Our starting design was an antibody Fv, modelled with loops from both chains resting on a largely helical face of its target, a DUF3630 domain-containing protein.

Here is the target: MEIQISETSDWQLFAAIAETLEHGLNGEWAVKADGLDQRYWDLLVEGQTLTLHLEHYLGISLLMPGQGESLEGLSDLGLRAYRLVVPFVR

And the starting design: VH: QVQLVQSGAEVKKPGASVKVSCKASGYTFTKHMMHWVRQAPGQGLEWMGYIFAKYGITKYNEKFKGKATMTSDTSASTAYMELSSLRSDDTAVYYCARAGLSSLSLAYWGQGTTVTVSS VL: DIVMTQSPSTLSASVGDRVTITCKASQSILDNLAWYQQKPGKAPKLLISDASTLESGVPSRFSGSGSGTEFTLTISSLQPDDFATYFCQQLLELPYTFGQGTKLEIK

Modelled complex:
Amino acid sequence: MEIQISETSDWQLFAAIAETLEHGLNGEWAVKADGLDQRYWDLLVEGQTLTLHLEHYLGISLLMPGQGESLEGLSDLGLRAYRLVVPFVR
Amino acid sequence: QVQLVQSGAEVKKPGASVKVSCKASGYTFTKHMMHWVRQAPGQGLEWMGYIFAKYGITKYNEKFKGKATMTSDTSASTAYMELSSLRSDDTAVYYCARAGLSSLSLAYWGQGTTVTVSS
Amino acid sequence: DIVMTQSPSTLSASVGDRVTITCKASQSILDNLAWYQQKPGKAPKLLISDASTLESGVPSRFSGSGSGTEFTLTISSLQPDDFATYFCQQLLELPYTFGQGTKLEIK
Repeated sequence: MEIQISETSDWQLFAAIAETLEHGLNGEWAVKADGLDQRYWDLLVEGQTLTLHLEHYLGISLLMPGQGESLEGLSDLGLRAYRLVVPFVR
Repeated sequence: QVQLVQSGAEVKKPGASVKVSCKASGYTFTKHMMHWVRQAPGQGLEWMGYIFAKYGITKYNEKFKGKATMTSDTSASTAYMELSSLRSDDTAVYYCARAGLSSLSLAYWGQGTTVTVSS
Repeated sequence: DIVMTQSPSTLSASVGDRVTITCKASQSILDNLAWYQQKPGKAPKLLISDASTLESGVPSRFSGSGSGTEFTLTISSLQPDDFATYFCQQLLELPYTFGQGTKLEIK
């Protein structure tokens, strides 16, 4: 499941979200793939992967474990991640 | 042993401003948001907003935009909230608060700062 | 904004009573609810996070339940130290709104 956190590609905001997820979930960044206009960072938490994504024209989004397209379909990890990023949603 | 120690009570006239401080100890100040909550006399609690000092991010409850300004001094581990153009209905206790590690629930609170606005 | 409505506004009870306080959300907040206790002249104290998780150091006579739109705080055997005002707070989306409070008075 993917949610959009911001429509802006603010790199400081991306960094704030990344640190908040890492600290709040006690995770480790397994992949930090940076391109010219995009970032794809994979956080490994309890054997599962969250992907924090920045694209210059699309903004910042988070891919979380879960089924369907509603909050009720998120896994326990997905719900914990969602709560941590809510303060940043724009 | 997280502690949040706020500045003392203030009495102000309408039209003045006030700046409340919240000094944090027992944790790394820059790794956590600082929230502000107000409580008018005999009333409930209202969430005002937060500051995330490391990244210069602030979010305000729309109700308090233009009234409240949240800042910080990271070298002093201190958050500030300034209230401008004070009116009598700004009379309240103002709290700083921090969430716990694994939830958004406000686990740590300052002792509160009473701001009284009277003519 | 999500509106949080508590009931009752005031509750009188005796030591030893089982007490239930209700909090209703204007829309589903899943389990994103906290309960706080506030005594006169003091800051709020967090009792329960995530609707049902008891905070460290909080007596086991306190419990929380519910999900979606309806939540309860229960004190299984009321003690003299429990007279206070109780607030719920939703934490699903900004602004993080509180209920109006429930004042618990001990007879």

Every structure and binding effect was computed, not measured. Numbering runs sequentially along each chain; binder residues carry VH or VL, and the rest are the target's.

VH M33, VH Y50 and VH F52 gathered around target P87 and F88, while VH K54 and VH Y55 held E19. Across the site, VL D31, VL N32 and VL D50 met R83, and VL L30 lay against L71 and E72. This was our first incumbent, the best design so far, from which each mutant was made.

## Mutant 1

In our computational screen, VH Y50->W, VH K54->T and VL N32->D were predicted to weaken binding sharply. The original residues made a hydrogen bond to the P87 backbone, a salt bridge to E19 and a hydrogen bond to R83, respectively. The mutant could not be placed reliably, leaving the culprit unknown.

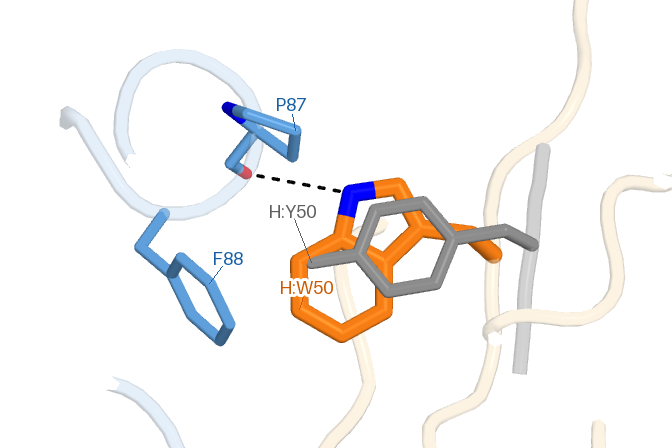
VH Y50->W beside P87 and F88, with the old side chain gray, the new one orange and target residues blue. Each close-up shows one of several predicted models, with close polar atoms joined by dashes; the text goes by what most predictions agree on, which may be fewer bonds.

## Mutant 2

When VL L30->T was introduced, predicted binding declined steeply. Leucine had rested against L71 and E72. No trustworthy pose emerged, but the shorter, more polar threonine presumably covered that patch poorly.

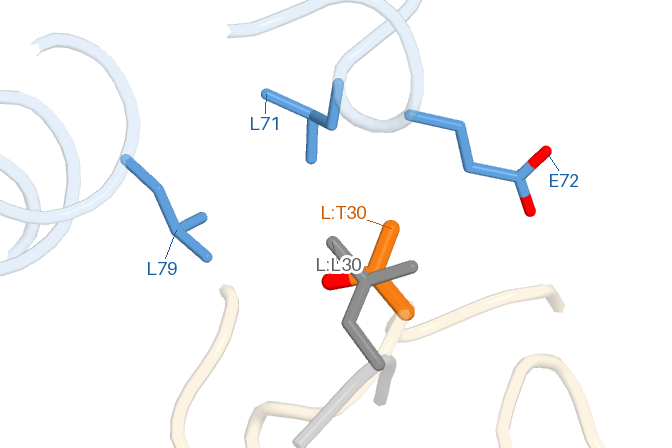
VL L30->T near target L71, E72 and L79.

## Mutant 3

Basically, VL N32->R pushed modelled binding far downward. Asparagine had both touched and hydrogen-bonded R83. The new arrangement was uncertain, though a second positive charge beside that arginine would plausibly repel it.

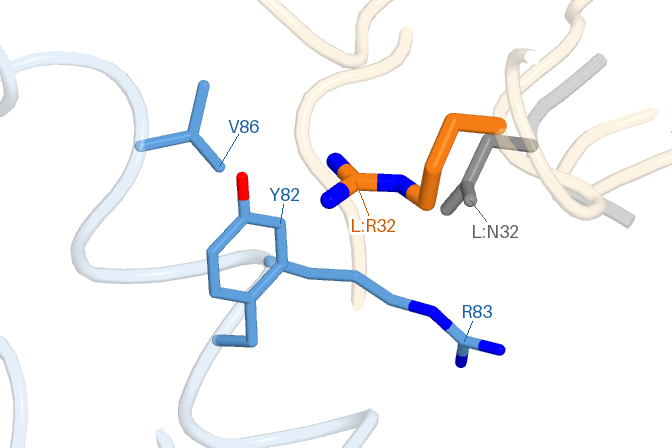
VL N32->R with target Y82, R83 and V86.

## Mutant 4

The mutant with VH H32->N, VH Y55->M and VL D50->E was predicted to be a much worse binder than the incumbent. VH H32 had no steady contact, but VH Y55 had hydrogen-bonded E19 and the A15 backbone, and VL D50 had paired with R83. Methionine lacks the hydroxyl and glutamate moves the charge outward; without a dependable structure, both remained suspects.

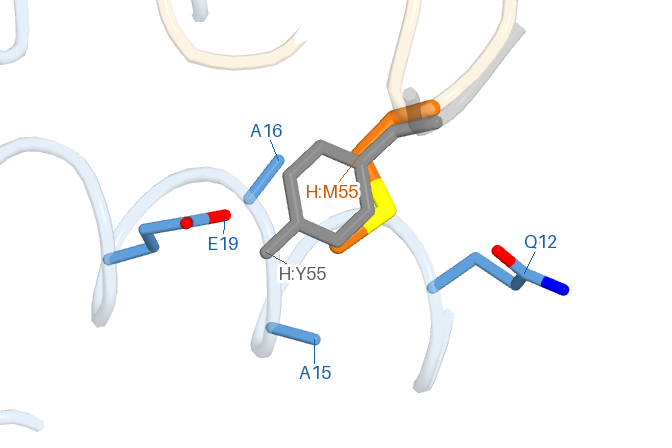
VH Y55->M, laid onto the earlier pose, near target Q12, A15, A16 and E19.

## Mutant 5

Our screen predicted that VH Y55->P would greatly weaken binding. Besides its hydrogen bonds, tyrosine had covered A15, A16 and E19. Proline has little reach and might also bend the loop, although no reliable model showed this.

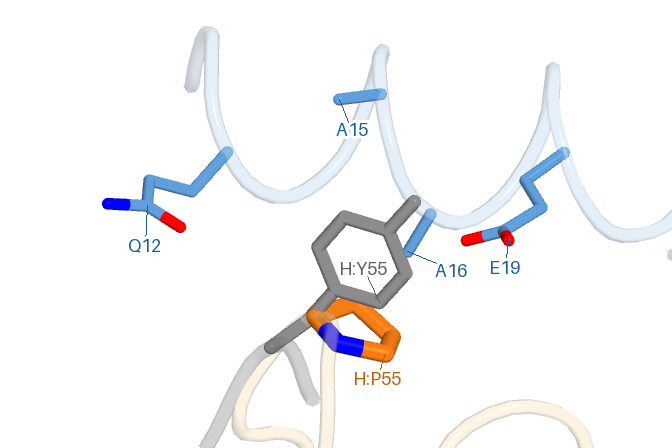
VH Y55->P, overlaid on the earlier pose, by target A15, A16 and E19.

## Mutant 6

When VH K54->R, VL D31->W and VL N32->Q went in, computed binding fell heavily. The old residues had supplied salt bridges to E19 and R83, plus a hydrogen bond to R83. The new contacts were unresolved. Tryptophan cannot form a salt bridge, but the two gentler replacements may also have hurt.

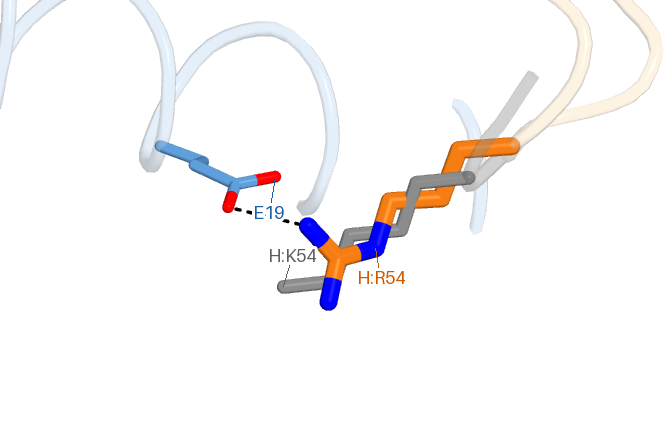
VH K54->R beside target E19.

## Mutant 7

Together, VH Y55->F, VL L30->F and VL L92->V pushed predicted binding downward. They removed the hydroxyl near E19, enlarged the residue against L71 and E72, and shortened the one against Y82. With the pose in doubt, we could not separate these effects.

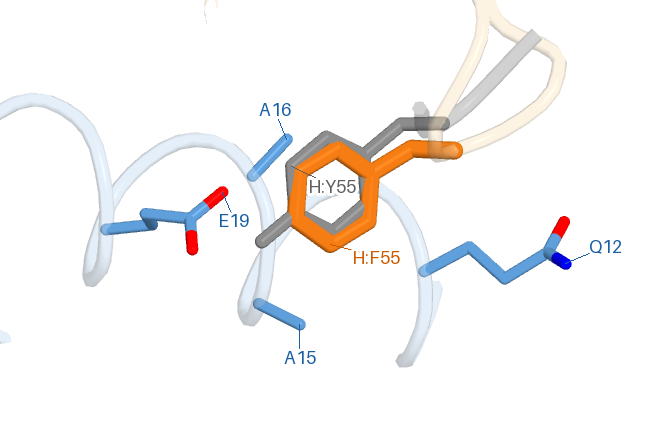
VH Y55->F with target Q12, A15, A16 and E19.

## Mutant 8

Against this target, the VH K54->D, VH Y55->K and VL S28->R mutant was a far worse predicted binder. VL S28 had only grazed E72, whereas both VH residues had engaged E19. Aspartate could turn a salt bridge into repulsion, though no credible pose confirmed it.

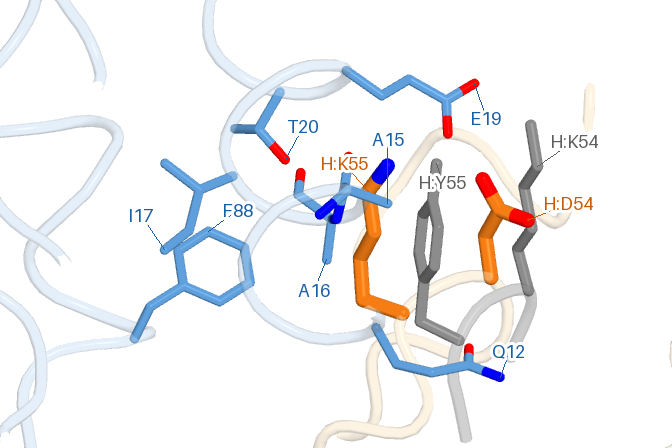
VH Y55->K and VH K54->D, superimposed on the earlier pose, near target A15, A16, E19 and T20.

## Mutant 9

In the screen, VH K31->Q, VH M33->W and VH L104->E were predicted to weaken binding severely. VH K31 had merely brushed E19 and H23, but the other two had pressed against P87. Bulk or charge may suit that nonpolar ring poorly; the mutant's placement stayed uncertain.

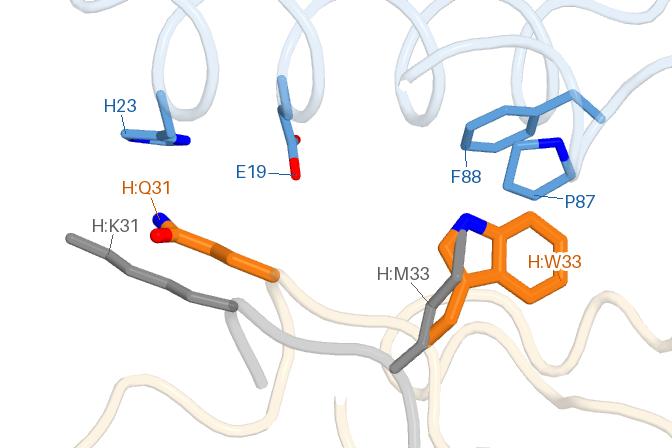
VH M33->W and VH K31->Q with target E19, H23, P87 and F88.

## Mutant 10

When VH K54->Y, VL N32->W and VL L92->Y were introduced, modelled binding dropped a long way. Large aromatics took over from residues contacting E19, R83 and Y82. Crowding or the missing lysine charge might explain it, but we had no firm structure.

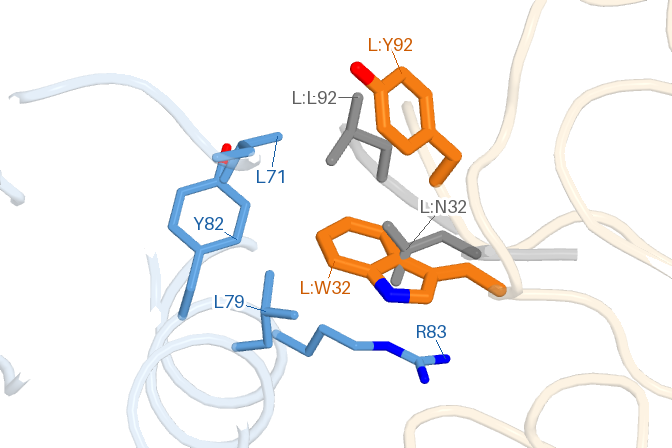
VL N32->W and VL L92->Y among target L71, L79, Y82 and R83.

## Mutant 11

Simply put, VH Y50->E drove predicted binding sharply down. Tyrosine had lain against P87 and hydrogen-bonded its backbone. The pose was unreliable, but glutamate offers neither a ring nor a hydrogen-bond donor, which probably mattered.

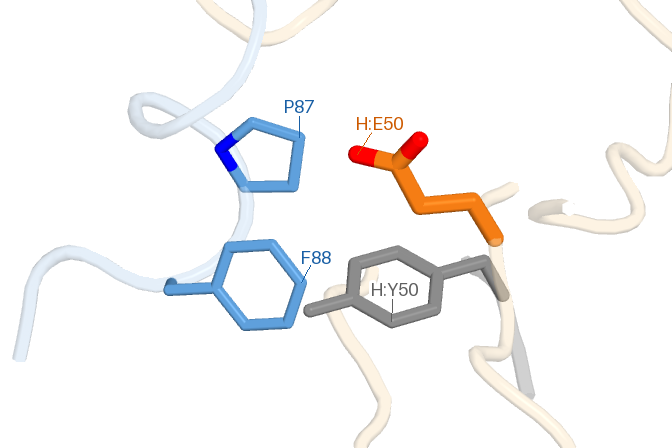
VH Y50->E next to target P87 and F88.

## Mutant 12

The VL N32->F mutant was predicted to be a far better binder than the incumbent. Asparagine had engaged only R83; phenylalanine gave up that hydrogen bond and nestled against L79, Y82, R83 and V86. Elsewhere, VH Y55 lost its bond to the A15 backbone, and VL L92 loosened from Y82.

Burying a ring against this largely nonpolar stretch of helix apparently outweighed those losses. Tryptophan, tried earlier alongside other replacements, may have been too large. This mutant became the incumbent.

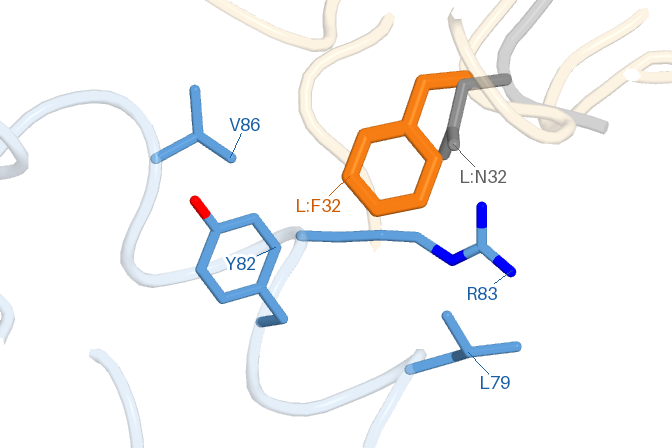
VL N32->F with target L79, Y82, R83 and V86.

## Mutant 13

In our screen, VH S102->T, VH L104->M and VL L92->A were predicted to strengthen binding. At VH 104, leucine had contacted R83, V86 and P87, whereas methionine met L84 and P87, perhaps fitting better through its flexibility. The other two positions touched the target only lightly, before and after, and VL Y96 lost its V86 contact. No replacement could be credited alone, and all three were carried forward.

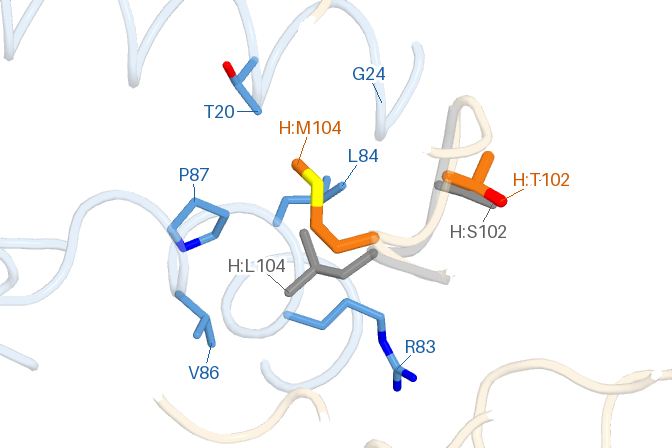
VH L104->M and VH S102->T near target G24, R83, L84, V86 and P87.

## Mutant 14

When VH F52->N, VH K54->Q and VL F32->W entered the new incumbent, predicted binding declined drastically. They removed a ring from A16 and F88, neutralized the partner of E19, and enlarged the ring beside R83. Any could have hurt, and no convincing pose told us which.

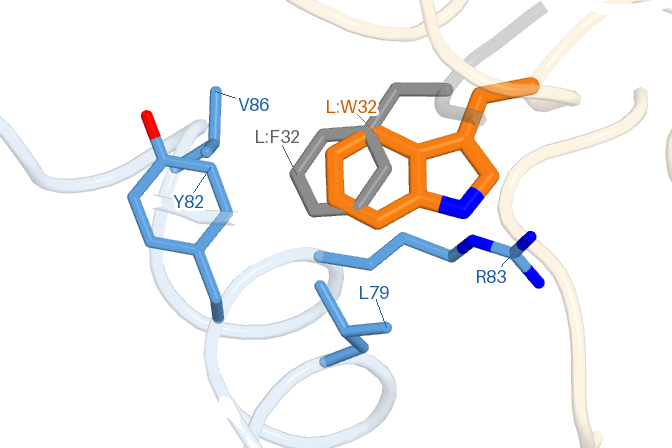
VL F32->W beside target L79, Y82, R83 and V86.

## Mutant 15

Basically, VH H32->Y, VH L101->G and VL L30->I left computed binding about where it was. Tyrosine gained packing and a hydrogen bond with H23, while glycine surrendered leucine's contact with that same residue, so the two may have cancelled. Isoleucine kept the contacts with L71, E72 and L79. The incumbent stayed.

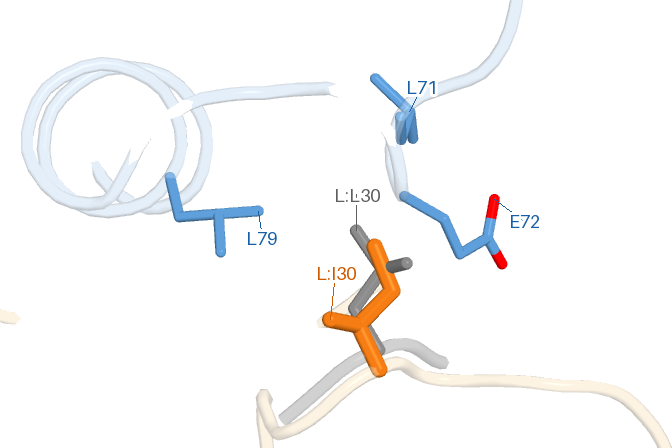
VL L30->I against target L71, E72 and L79.

## Mutant 16

The VH K59->W mutant was predicted to bind about as well as the incumbent. Lysine by now hydrogen-bonded the P87 backbone; tryptophan only skimmed R90. New contacts, VH H32 with H23 and VL Y96 with V86, may have compensated. The replacement was not kept.

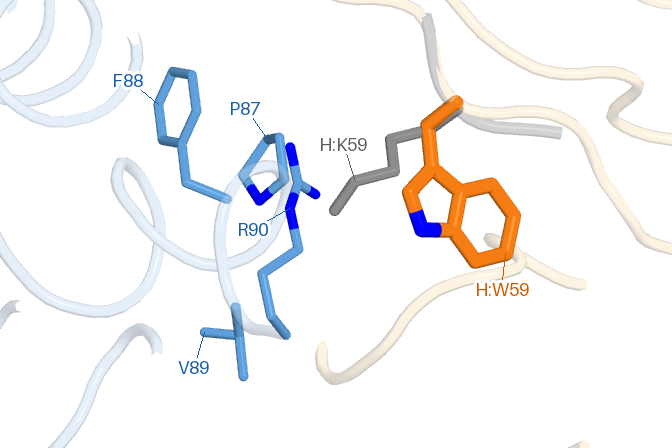
VH K59->W near target P87, F88, V89 and R90.

## Mutant 17

The screen predicted much weaker binding for VH M33->F, VH L101->R and VL A92->V. Phenylalanine still met P87 and F88, arginine kept H23 and added backbone hydrogen bonds to H23 and G24, and valine remained peripheral. Despite further contacts gained elsewhere, VH F52 came off F88 and VL L94 off P87. Perhaps the rigid new ring displaced them, but the contacts did not fully explain so large a drop.

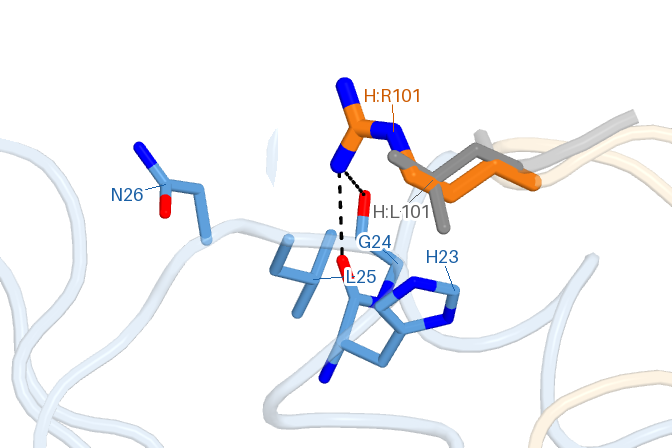
VH L101->R with target H23, G24, L25 and N26.

## Mutant 18

When VH Y55->L was introduced, modelled binding fell steeply. Leucine kept A16 and reached Q12, but lost A15 and both the packing and hydrogen bond with E19. VH I57 also left L13, while VL Y96 regained V86. Hydrophobicity alone apparently could not replace tyrosine's reach and hydroxyl.

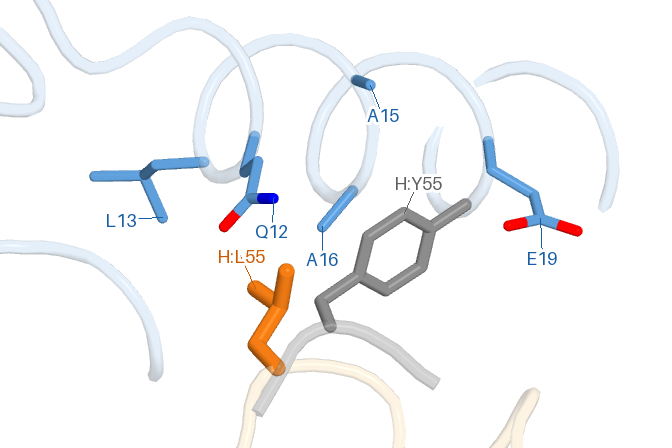
VH Y55->L among target Q12, L13, A15, A16 and E19.

## The overall picture

The best design was mutant 13, carrying VL N32->F, VL L92->A, VH S102->T and VH L104->M, and it was predicted to bind far better than the start.

Here is its sequence: VH: QVQLVQSGAEVKKPGASVKVSCKASGYTFTKHMMHWVRQAPGQGLEWMGYIFAKYGITKYNEKFKGKATMTSDTSASTAYMELSSLRSDDTAVYYCARAGLTSMSLAYWGQGTTVTVSS VL: DIVMTQSPSTLSASVGDRVTITCKASQSILDFLAWYQQKPGKAPKLLISDASTLESGVPSRFSGSGSGTEFTLTISSLQPDDFATYFCQQLAELPYTFGQGTKLEIK

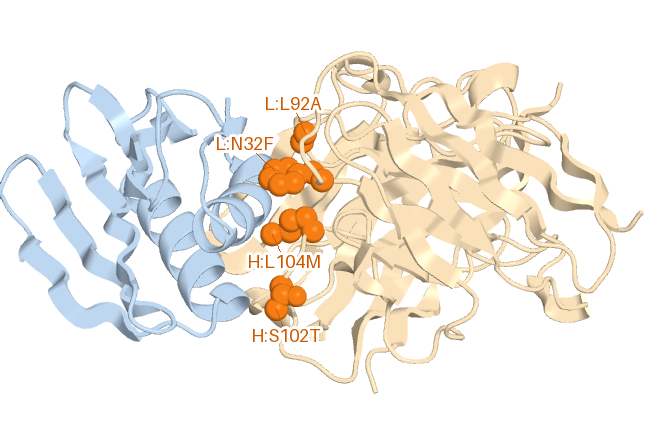
The final complex, with the target pale blue, the binder pale orange and side chains differing from the start as orange spheres.

So what did this target want? The predictions most clearly favored phenylalanine at VL 32, against L79, Y82, R83 and V86, with acidic VL D31 and VL D50 still pairing with R83. They favored an aliphatic side chain at VL 30, and tyrosines at VH 50 and VH 55, combining packing with hydrogen bonds to the P87 backbone and E19, respectively.

Less certainly, because the evidence came from combined replacements, they favored lysine at VH 54 opposite E19, and nonpolar cover for P87 and F88 from VH M33, VH F52 and VH M104. VH 59 and the residues facing H23 seemed more forgiving. The predictions argued against arginine at VL 32, threonine at VL 30, an acid at VH 50 and giving up tyrosine at VH 55, and they cast doubt on tryptophan at VL 32.